Mutations in a nanobody designed against Chlamydomonas glutamine synthetase

The target is the GS beta-grasp domain of the cytosolic glutamine synthetase isozyme from Chlamydomonas reinhardtii.

Target sequence: GKICAEYVWIGGSMHDVRSKSRTLSTIPTKPEDLPHWNYDGSSTGQAPGHDSEVYLIPRSIFKDPFRGGDNILVMCDCYEPPK

Starting nanobody (VHH), numbered sequentially: QVQLVESGGGMVQPGGSLRLSCAASGFTISNYDMSWVRRAPGKGPEWVSTIQSGDGRTSYADSVKGRFTISRDNAKNTLYLQMNSLKPEDTALYYCARIDGGGGPYRYVHWGQGTQVTVSS

Structure prediction before any mutation:
Amino acid sequence: GKICAEYVWIGGSMHDVRSKSRTLSTIPTKPEDLPHWNYDGSSTGQAPGHDSEVYLIPRSIFKDPFRGGDNILVMCDCYEPPK
Amino acid sequence: QVQLVESGGGMVQPGGSLRLSCAASGFTISNYDMSWVRRAPGKGPEWVSTIQSGDGRTSYADSVKGRFTISRDNAKNTLYLQMNSLKPEDTALYYCARIDGGGGPYRYVHWGQGTQVTVSS
């Protein structure tokens, strides 16, 4: 079966808590089993930029008590490549 | 090794109070910016409050100002969140977070497992 993995991170400021979810076809047991992900940081309203990708690196896995089942939360570090 | 363990969650009626604790080990809590973040059923995560390293300056989300107080006890190496005048919308899993990352391109965050707060009549 499939599970929902909600990736959670802190963005540009310490108040900027974000998440997004993806479907996985296997149940990971450790952060190394999870795909790295990214998102487009240009949505912050800056002038047109070409180098806006932010990388999400899984750090820890918790069960998701609200979705239940085998669904998980993935707490992530962020990496913004230098410009 | 860095560990954060949250406790103090539970069930409470609207208008009630709870105090959450986050016991830190492997580092000195006053040397880092520390935050509380919550995740309500069916919603994404929401920043709640931060206490800054050093001088301990605090900040709060508008939804909790005047009701919640973040503090720390350096002797016990523990972060607290005093929650008063609780409302059903405060129902959430509450996480303690240590935020690293001095201005380089890398932001490291250490998270606890969370403690559940349920506010219902």

All structures and binding outcomes described here are computational predictions, and none comes from an assay.

Step 1. The starting binder receives Asp33Leu/Pro105Ile/Tyr108Gly. Its Asp33 (CDR1) touches target Met14, while in CDR3 Pro105 forms a backbone hydrogen bond with target Glu80 and Tyr108 rests on target Asp77. Predicted binding holds, and the starting design is kept. Ile105 adds contact with target Tyr79 while Gly108 nearly leaves Asp77, so gains and losses may cancel.

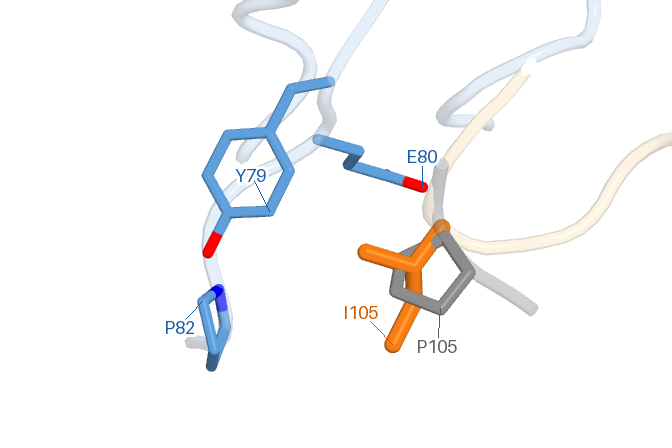
Pro105Ile near target Tyr79, Glu80 and Pro82, with the old side chain gray, the new one orange and target residues blue. Throughout, dashed lines are the polar contacts of just the one model drawn; the discussion ignores those that don't recur across predictions.

Step 2. Ile99Val/Pro105Leu/Tyr106Gly alters CDR3 residues that meet target Ile10 and Met14, Glu80, and Tyr79, respectively. Once it is made, the modelled interaction is about the same, and the mutations are not retained. Val99 loses target Ile10 and Gly106 makes little contact, but Leu105 keeps the Glu80 bond, which needs only backbone atoms.

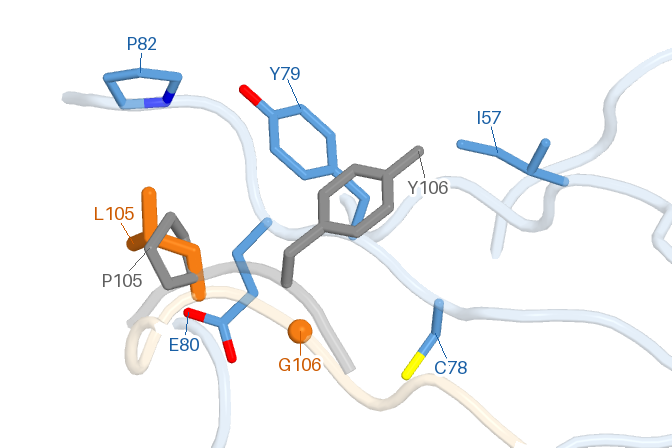
Pro105Leu/Tyr106Gly near target Cys78, Tyr79 and Glu80.

Step 3. Tyr108Ile replaces the ring lying against target Asp77. With it, the binder is predicted to bind slightly more avidly, and this becomes the best design so far. Ile108 still touches Asp77, suggesting that the ring is dispensable, although the contacts do not explain the gain.

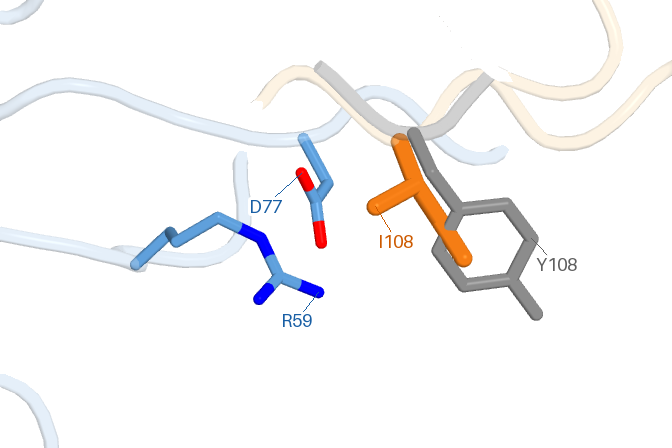
Tyr108Ile beside target Arg59 and Asp77.

Step 4. Asp33Gly/Ile99Ser/Arg107Leu changes two neighbours of target Met14 along with CDR3 Arg107, which touches target Ile10 and hydrogen-bonds to the backbones of Gly11 and Cys78. In predicted binding, the variant is far inferior to the best design so far. Leu107 keeps only the Cys78 bond, Ser99 loses Ile10 and Gly33 hardly reaches Met14. Thinner coverage of this target patch may be responsible.

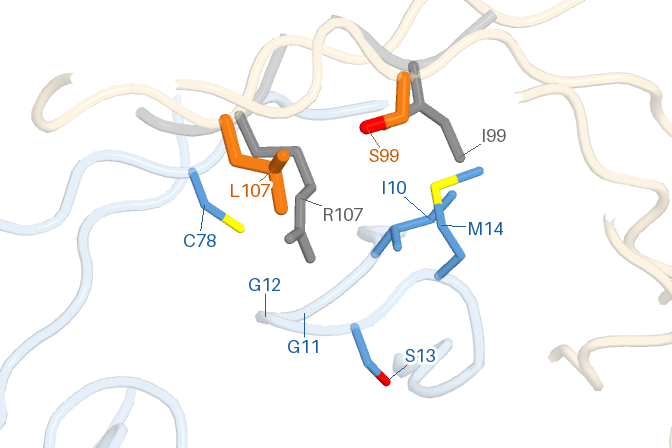
Ile99Ser/Arg107Leu near target Ile10, Gly11, Met14 and Cys78.

Step 5. Asp33Gly/Ile99Ser/Ile108Gly shortens side chains that contact target Met14, Ile10 and Asp77. The combination is computed to be roughly affinity-neutral and is set aside. Packing diminishes at these positions, but binder Ser59 and Tyr106 gain hydrogen bonds to target His15 and Asp77, respectively, which may compensate.

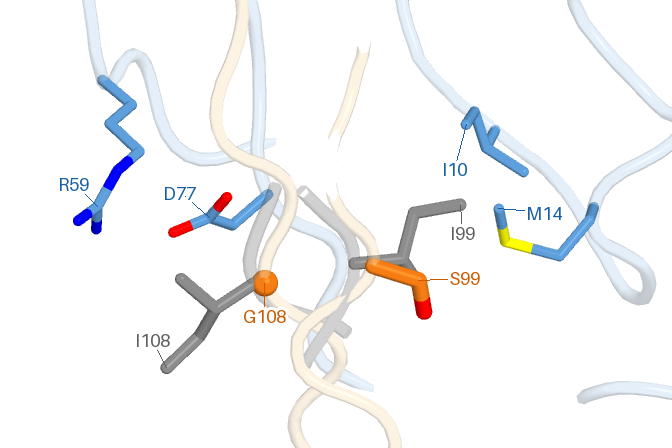
Ile99Ser/Ile108Gly near target Ile10, Met14 and Asp77.

Step 6. Ile99Ser alone replaces a hydrophobic side chain spanning target Ile10 and Met14. Under this mutation, predicted binding is essentially unaffected, and the best design so far stands. Ser99 retains only Met14, a loss perhaps offset by a new salt bridge between binder Arg107 and target Glu80.

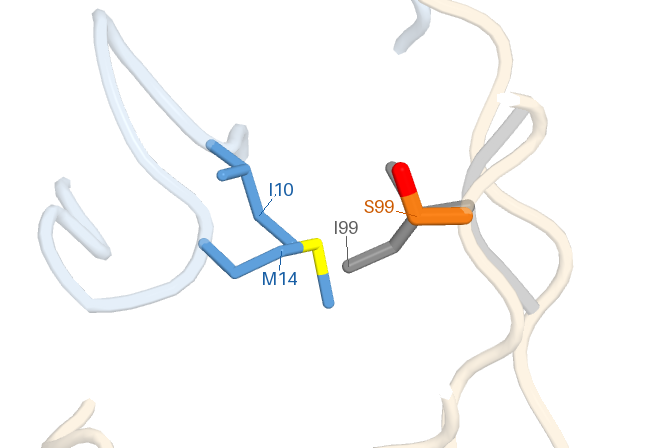
Ile99Ser beside target Ile10 and Met14.

Step 7. Tyr106Gly/Arg107Gly/Val109Ile alters three CDR3 residues. Tyr106 lies against target Ile57, Cys78 and Tyr79, Arg107 bonds to target Gly11 and Cys78, and Val109 touches target Ile10 while its backbone bonds to Asp77. Predicted binding worsens greatly. No reliable pose emerges, possibly because adjacent glycines strip away packing and loosen the loop.

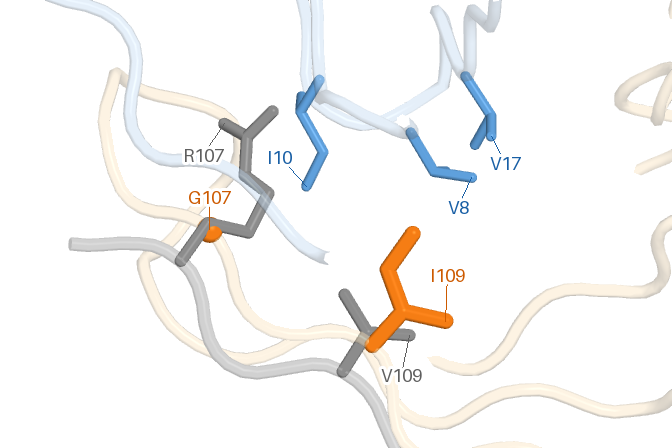
Arg107Gly/Val109Ile near target Val8, Ile10 and Val17, with the old binder overlaid on the new pose.

Step 8. Arg107Leu alone replaces the residue contacting target Ile10, Gly11 and Cys78. Once it is made, the modelled interaction is undermined. Leucine keeps Ile10 and Cys78 but has no side-chain donor for Gly11, and binder Pro105 loses its bond to target Glu80. The missing hydrogen bonds plausibly explain the decline in this background.

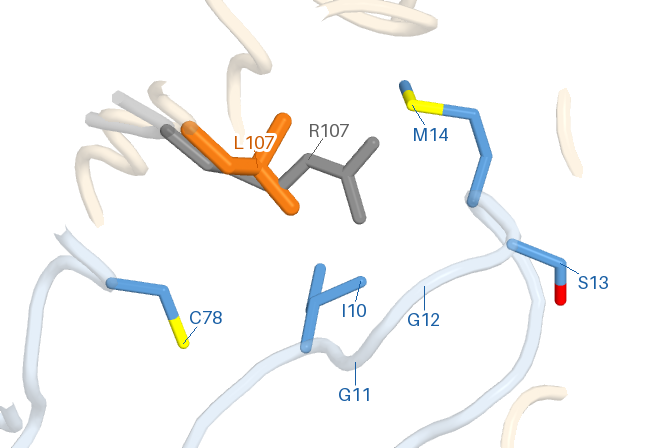
Arg107Leu near target Ile10, Gly11 and Cys78.

Step 9. Asp33Ile/Ile99Met/Tyr106Phe changes two residues on target Met14 and the tyrosine on target Ile57, Cys78 and Tyr79. With these mutations, the binder is expected to bind less avidly. Phe106 shifts toward target Gln46 and Val54, and CDR3 loses its bonds to Gly11, Cys78 and Glu80. The new packing probably cannot replace that backbone pairing.

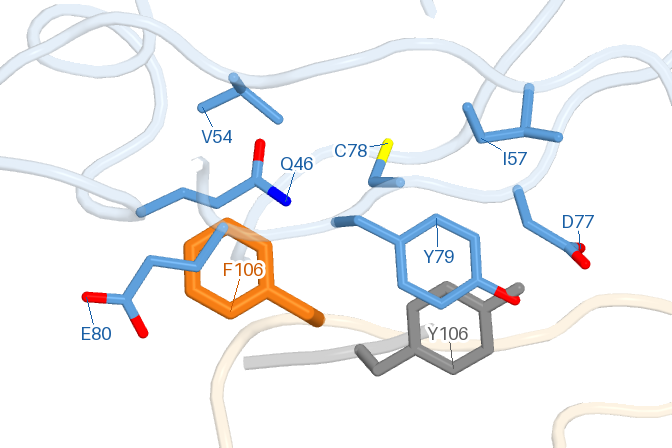
Tyr106Phe among target Gln46, Val54, Ile57 and Tyr79.

Step 10. Asp33Trp/Arg107Lys/His110Trp affects Asp33 on target Met14, Arg107 on target Ile10, Gly11 and Cys78, and CDR3 His110, which hydrogen-bonds to target Arg59. In computed binding, the result ranks far below the best design so far. Lys107 preserves the charge but not the Gly11 bond, Trp110 merely touches Arg59, and the backbone bond to target Glu80 disappears. These polar losses may add up.

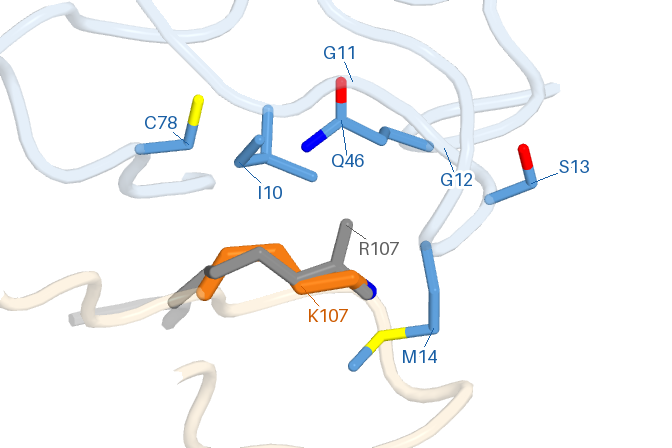
Arg107Lys near target Gly11, Met14 and Cys78.

Step 11. Tyr106Gly/Arg107Glu/Val109Ile changes residues whose target partners include Ile10, Gly11 and the strand from Asp77 to Tyr79. The set is predicted to be strongly affinity-reducing. The binder cannot be placed with confidence, so repulsion between its Glu107 and the acidic target residues Asp77 and Glu80 is only a conjecture.

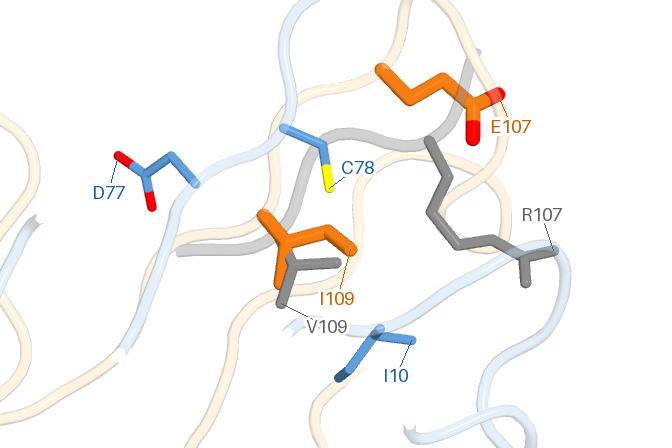
Arg107Glu/Val109Ile near target Ile10, Asp77 and Cys78, with the old binder overlaid on the new pose.

Step 12. Tyr106Phe/Ile108His/Val109Tyr replaces residues lining the same target strand and touching its neighbours Ile57 and Ile10. Under these mutations, modelled binding is much worse. His108 gains hydrogen bonds to target Asp77 and Tyr79, but Phe106 again moves toward target Gln46, and the bonds to Gly11 and Glu80 break. A displaced loop, as suggested in step 9, seems likely.

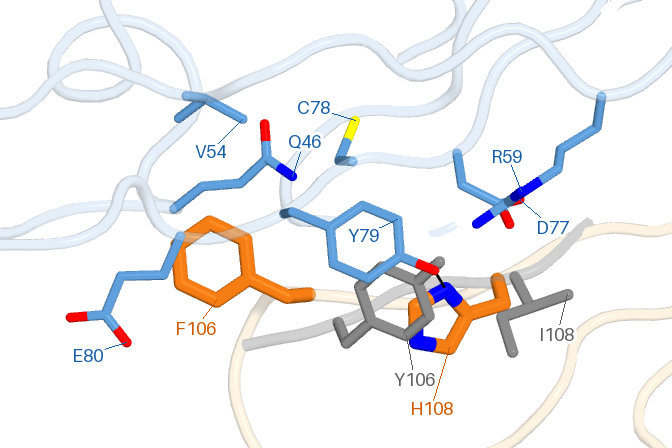
Tyr106Phe/Ile108His near target Gln46, Val54, Asp77 and Tyr79.

Step 13. Ser53Gly/Arg107Leu/Ile108Gly changes a CDR2 serine without stable target contact, the arginine on target Ile10, Gly11 and Cys78, and the isoleucine on target Asp77. Predicted binding improves slightly, and all three mutations are carried forward. The Gly11 bond is lost, but binder Tyr106 now hydrogen-bonds to Asp77 and, unlike in step 8, the bond to target Glu80 survives. Gly108 may help the loop accommodate leucine, although its effect is not separated from that of Gly53.

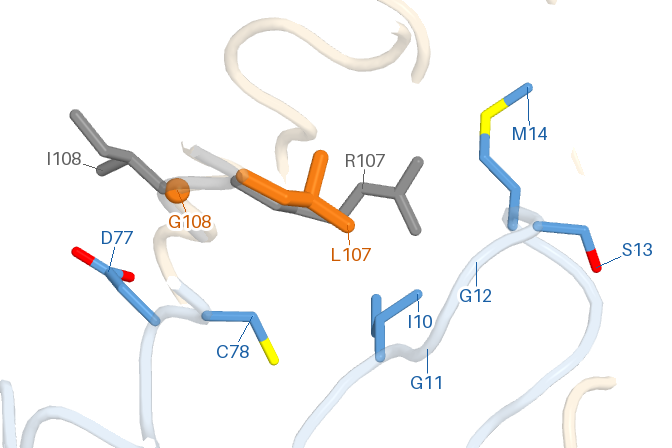
Arg107Leu/Ile108Gly near target Ile10, Gly11, Asp77 and Cys78.

Step 14. Pro105Tyr replaces a residue that touches target Tyr79 and pairs with the Glu80 backbone. Once it is made, the predicted interaction is preserved at about the same level, and proline stays. Tyr105 keeps both contacts and reaches target Pro82, which apparently adds little.

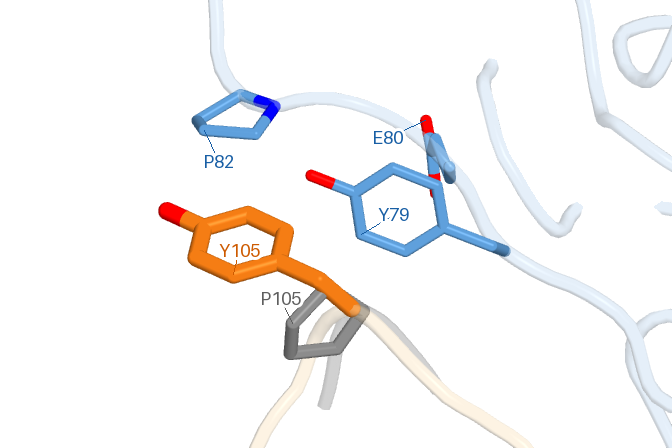
Pro105Tyr beside target Tyr79, Glu80 and Pro82.

Step 15. Asp33Tyr/Ile99Lys/Val109Lys alters CDR1 Asp33 together with Ile99, on target Met14, and Val109, on target Ile10 and Asp77. With this set, the binder is expected to bind far less avidly. Its placement becomes uncertain, perhaps because burying two lysines against a hydrophobic patch is costly.

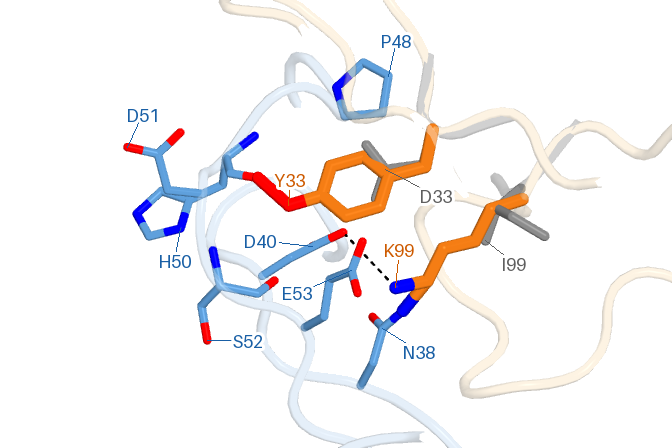
Asp33Tyr/Ile99Lys near target Asp40, His50 and Asp51, with the old binder overlaid on the new pose.

Step 16. Ile99Ser is applied again, now to an isoleucine touching only target Met14. Under this mutation, computed binding is worse. Ser99 keeps Met14, but binder Leu107 leaves target Ile10, and framework contacts with target Phe66 and Arg18 lapse. The contrast with step 6 may reflect the absence of binder Arg107 and its compensating salt bridge.

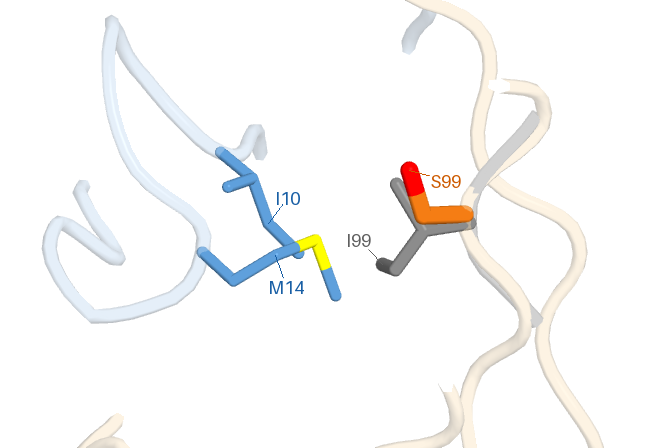
Ile99Ser beside target Ile10 and Met14.

Step 17. Pro105Ile/Tyr106Gly/Leu107Glu changes residues hydrogen-bonded to target Glu80, Arg59 and Asp77, and Cys78, respectively. Predicted binding worsens sharply. Gly106 takes over the Cys78 backbone bond, the Glu80 bond is lost, and Glu107 only grazes Asp77. The loop appears to slip by one residue, possibly through loss of the tyrosine combined with charge repulsion.

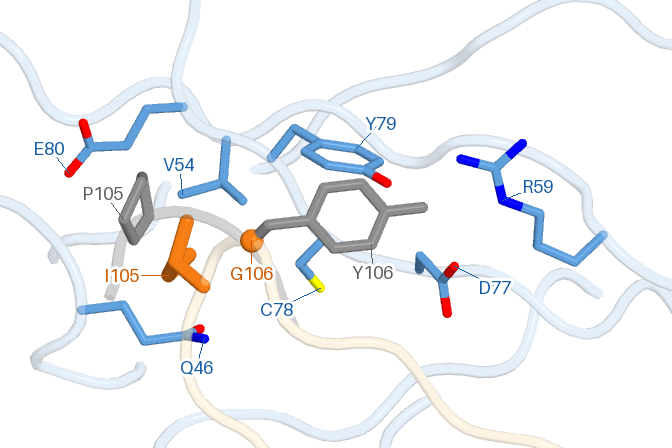
Pro105Ile/Tyr106Gly near target Gln46, Cys78, Tyr79 and Glu80.

Step 18. Gln52Asp/Asp55Gly/Ile99Ser changes two CDR2 residues lacking persistent target contact and the isoleucine on target Met14. In predicted binding, the variant is superior and becomes the best design so far. Ser99 still touches Met14, whose backbone gains hydrogen bonds from binder Ser35 and Trp47. Since Ile99Ser alone is unfavorable in step 16, the CDR2 pair probably acts indirectly, perhaps helping this target loop settle against the binder.

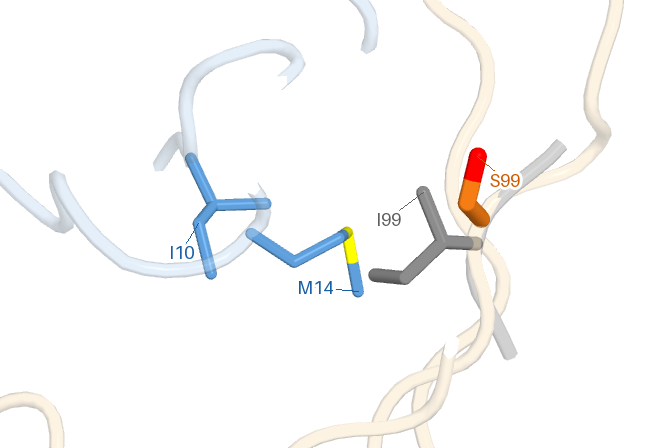
Ile99Ser beside target Ile10 and Met14.

Step 19. Ala97Trp/Pro105Phe/Leu107Ile alters CDR3 Ala97, which scarcely reaches target Met14, and the two residues paired with the backbones of target Glu80 and Cys78. The combination is computed to be strongly affinity-reducing. Trp97 contacts target Ile10 and Met14, but both backbone pairings vanish, as do the Met14 bonds gained in step 18. Added bulk may push the partners out of alignment.

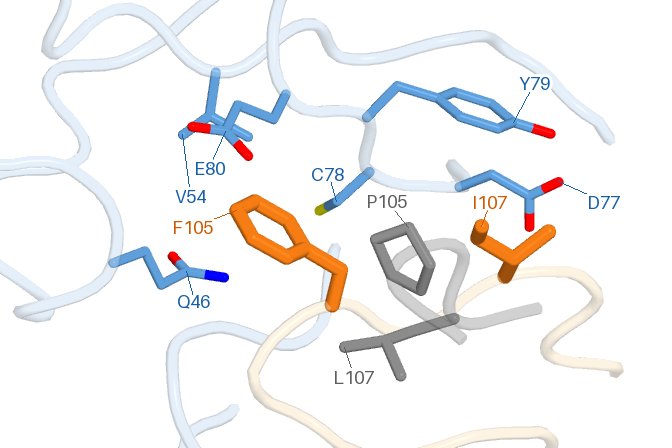
Pro105Phe/Leu107Ile near target Gln46, Cys78, Tyr79 and Glu80, with the old binder overlaid on the new pose.

The best design overall is that of step 18, carrying Gln52Asp/Ser53Gly/Asp55Gly/Ile99Ser/Arg107Leu/Tyr108Gly. It is predicted to bind far better than the starting nanobody, through a confidently modelled interface.

Final sequence: QVQLVESGGGMVQPGGSLRLSCAASGFTISNYDMSWVRRAPGKGPEWVSTIDGGGGRTSYADSVKGRFTISRDNAKNTLYLQMNSLKPEDTALYYCARSDGGGGPYLGVHWGQGTQVTVSS

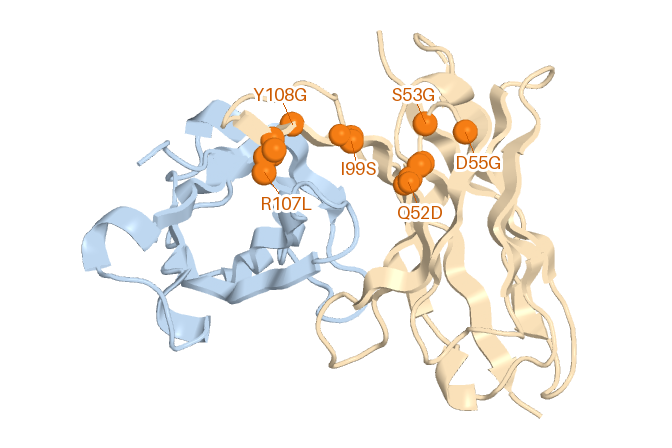
The final complex, with the target pale blue, the binder pale orange and side chains that differ from the start as orange spheres.

The predictions favor a CDR3 aligned with target residues 77 to 80, with the binder backbone at 105, 107 and 109 bonded to Glu80, Cys78 and Asp77. Binder position 105 tolerates several side chains. Tyrosine suits 106, where it can bond to target Arg59 and Asp77, and 108 needs no side chain. Position 107 takes arginine, or leucine when accompanied by Gly53 and Gly108. Valine at 109 fits against target Ile10, and every variant replacing it fares far worse, though none changes it alone.

In the final model, binder Ser35, Trp47, Thr50 and Ser59 hydrogen-bond to the target loop at Met14 and His15, with Ser99 favored alongside Asp52 and Gly55. The framework, never varied here, supplies hydrophobic contacts through Val37, Pro45, Leu93, Tyr95 and Trp111, and salt bridges from Arg39 to target Glu6 and Asp64. The predictions disfavor combinations that place phenylalanine at binder position 106, glycine or glutamate at 107, or lysines against target Ile10 and Met14, and any added packing that costs the backbone pairing.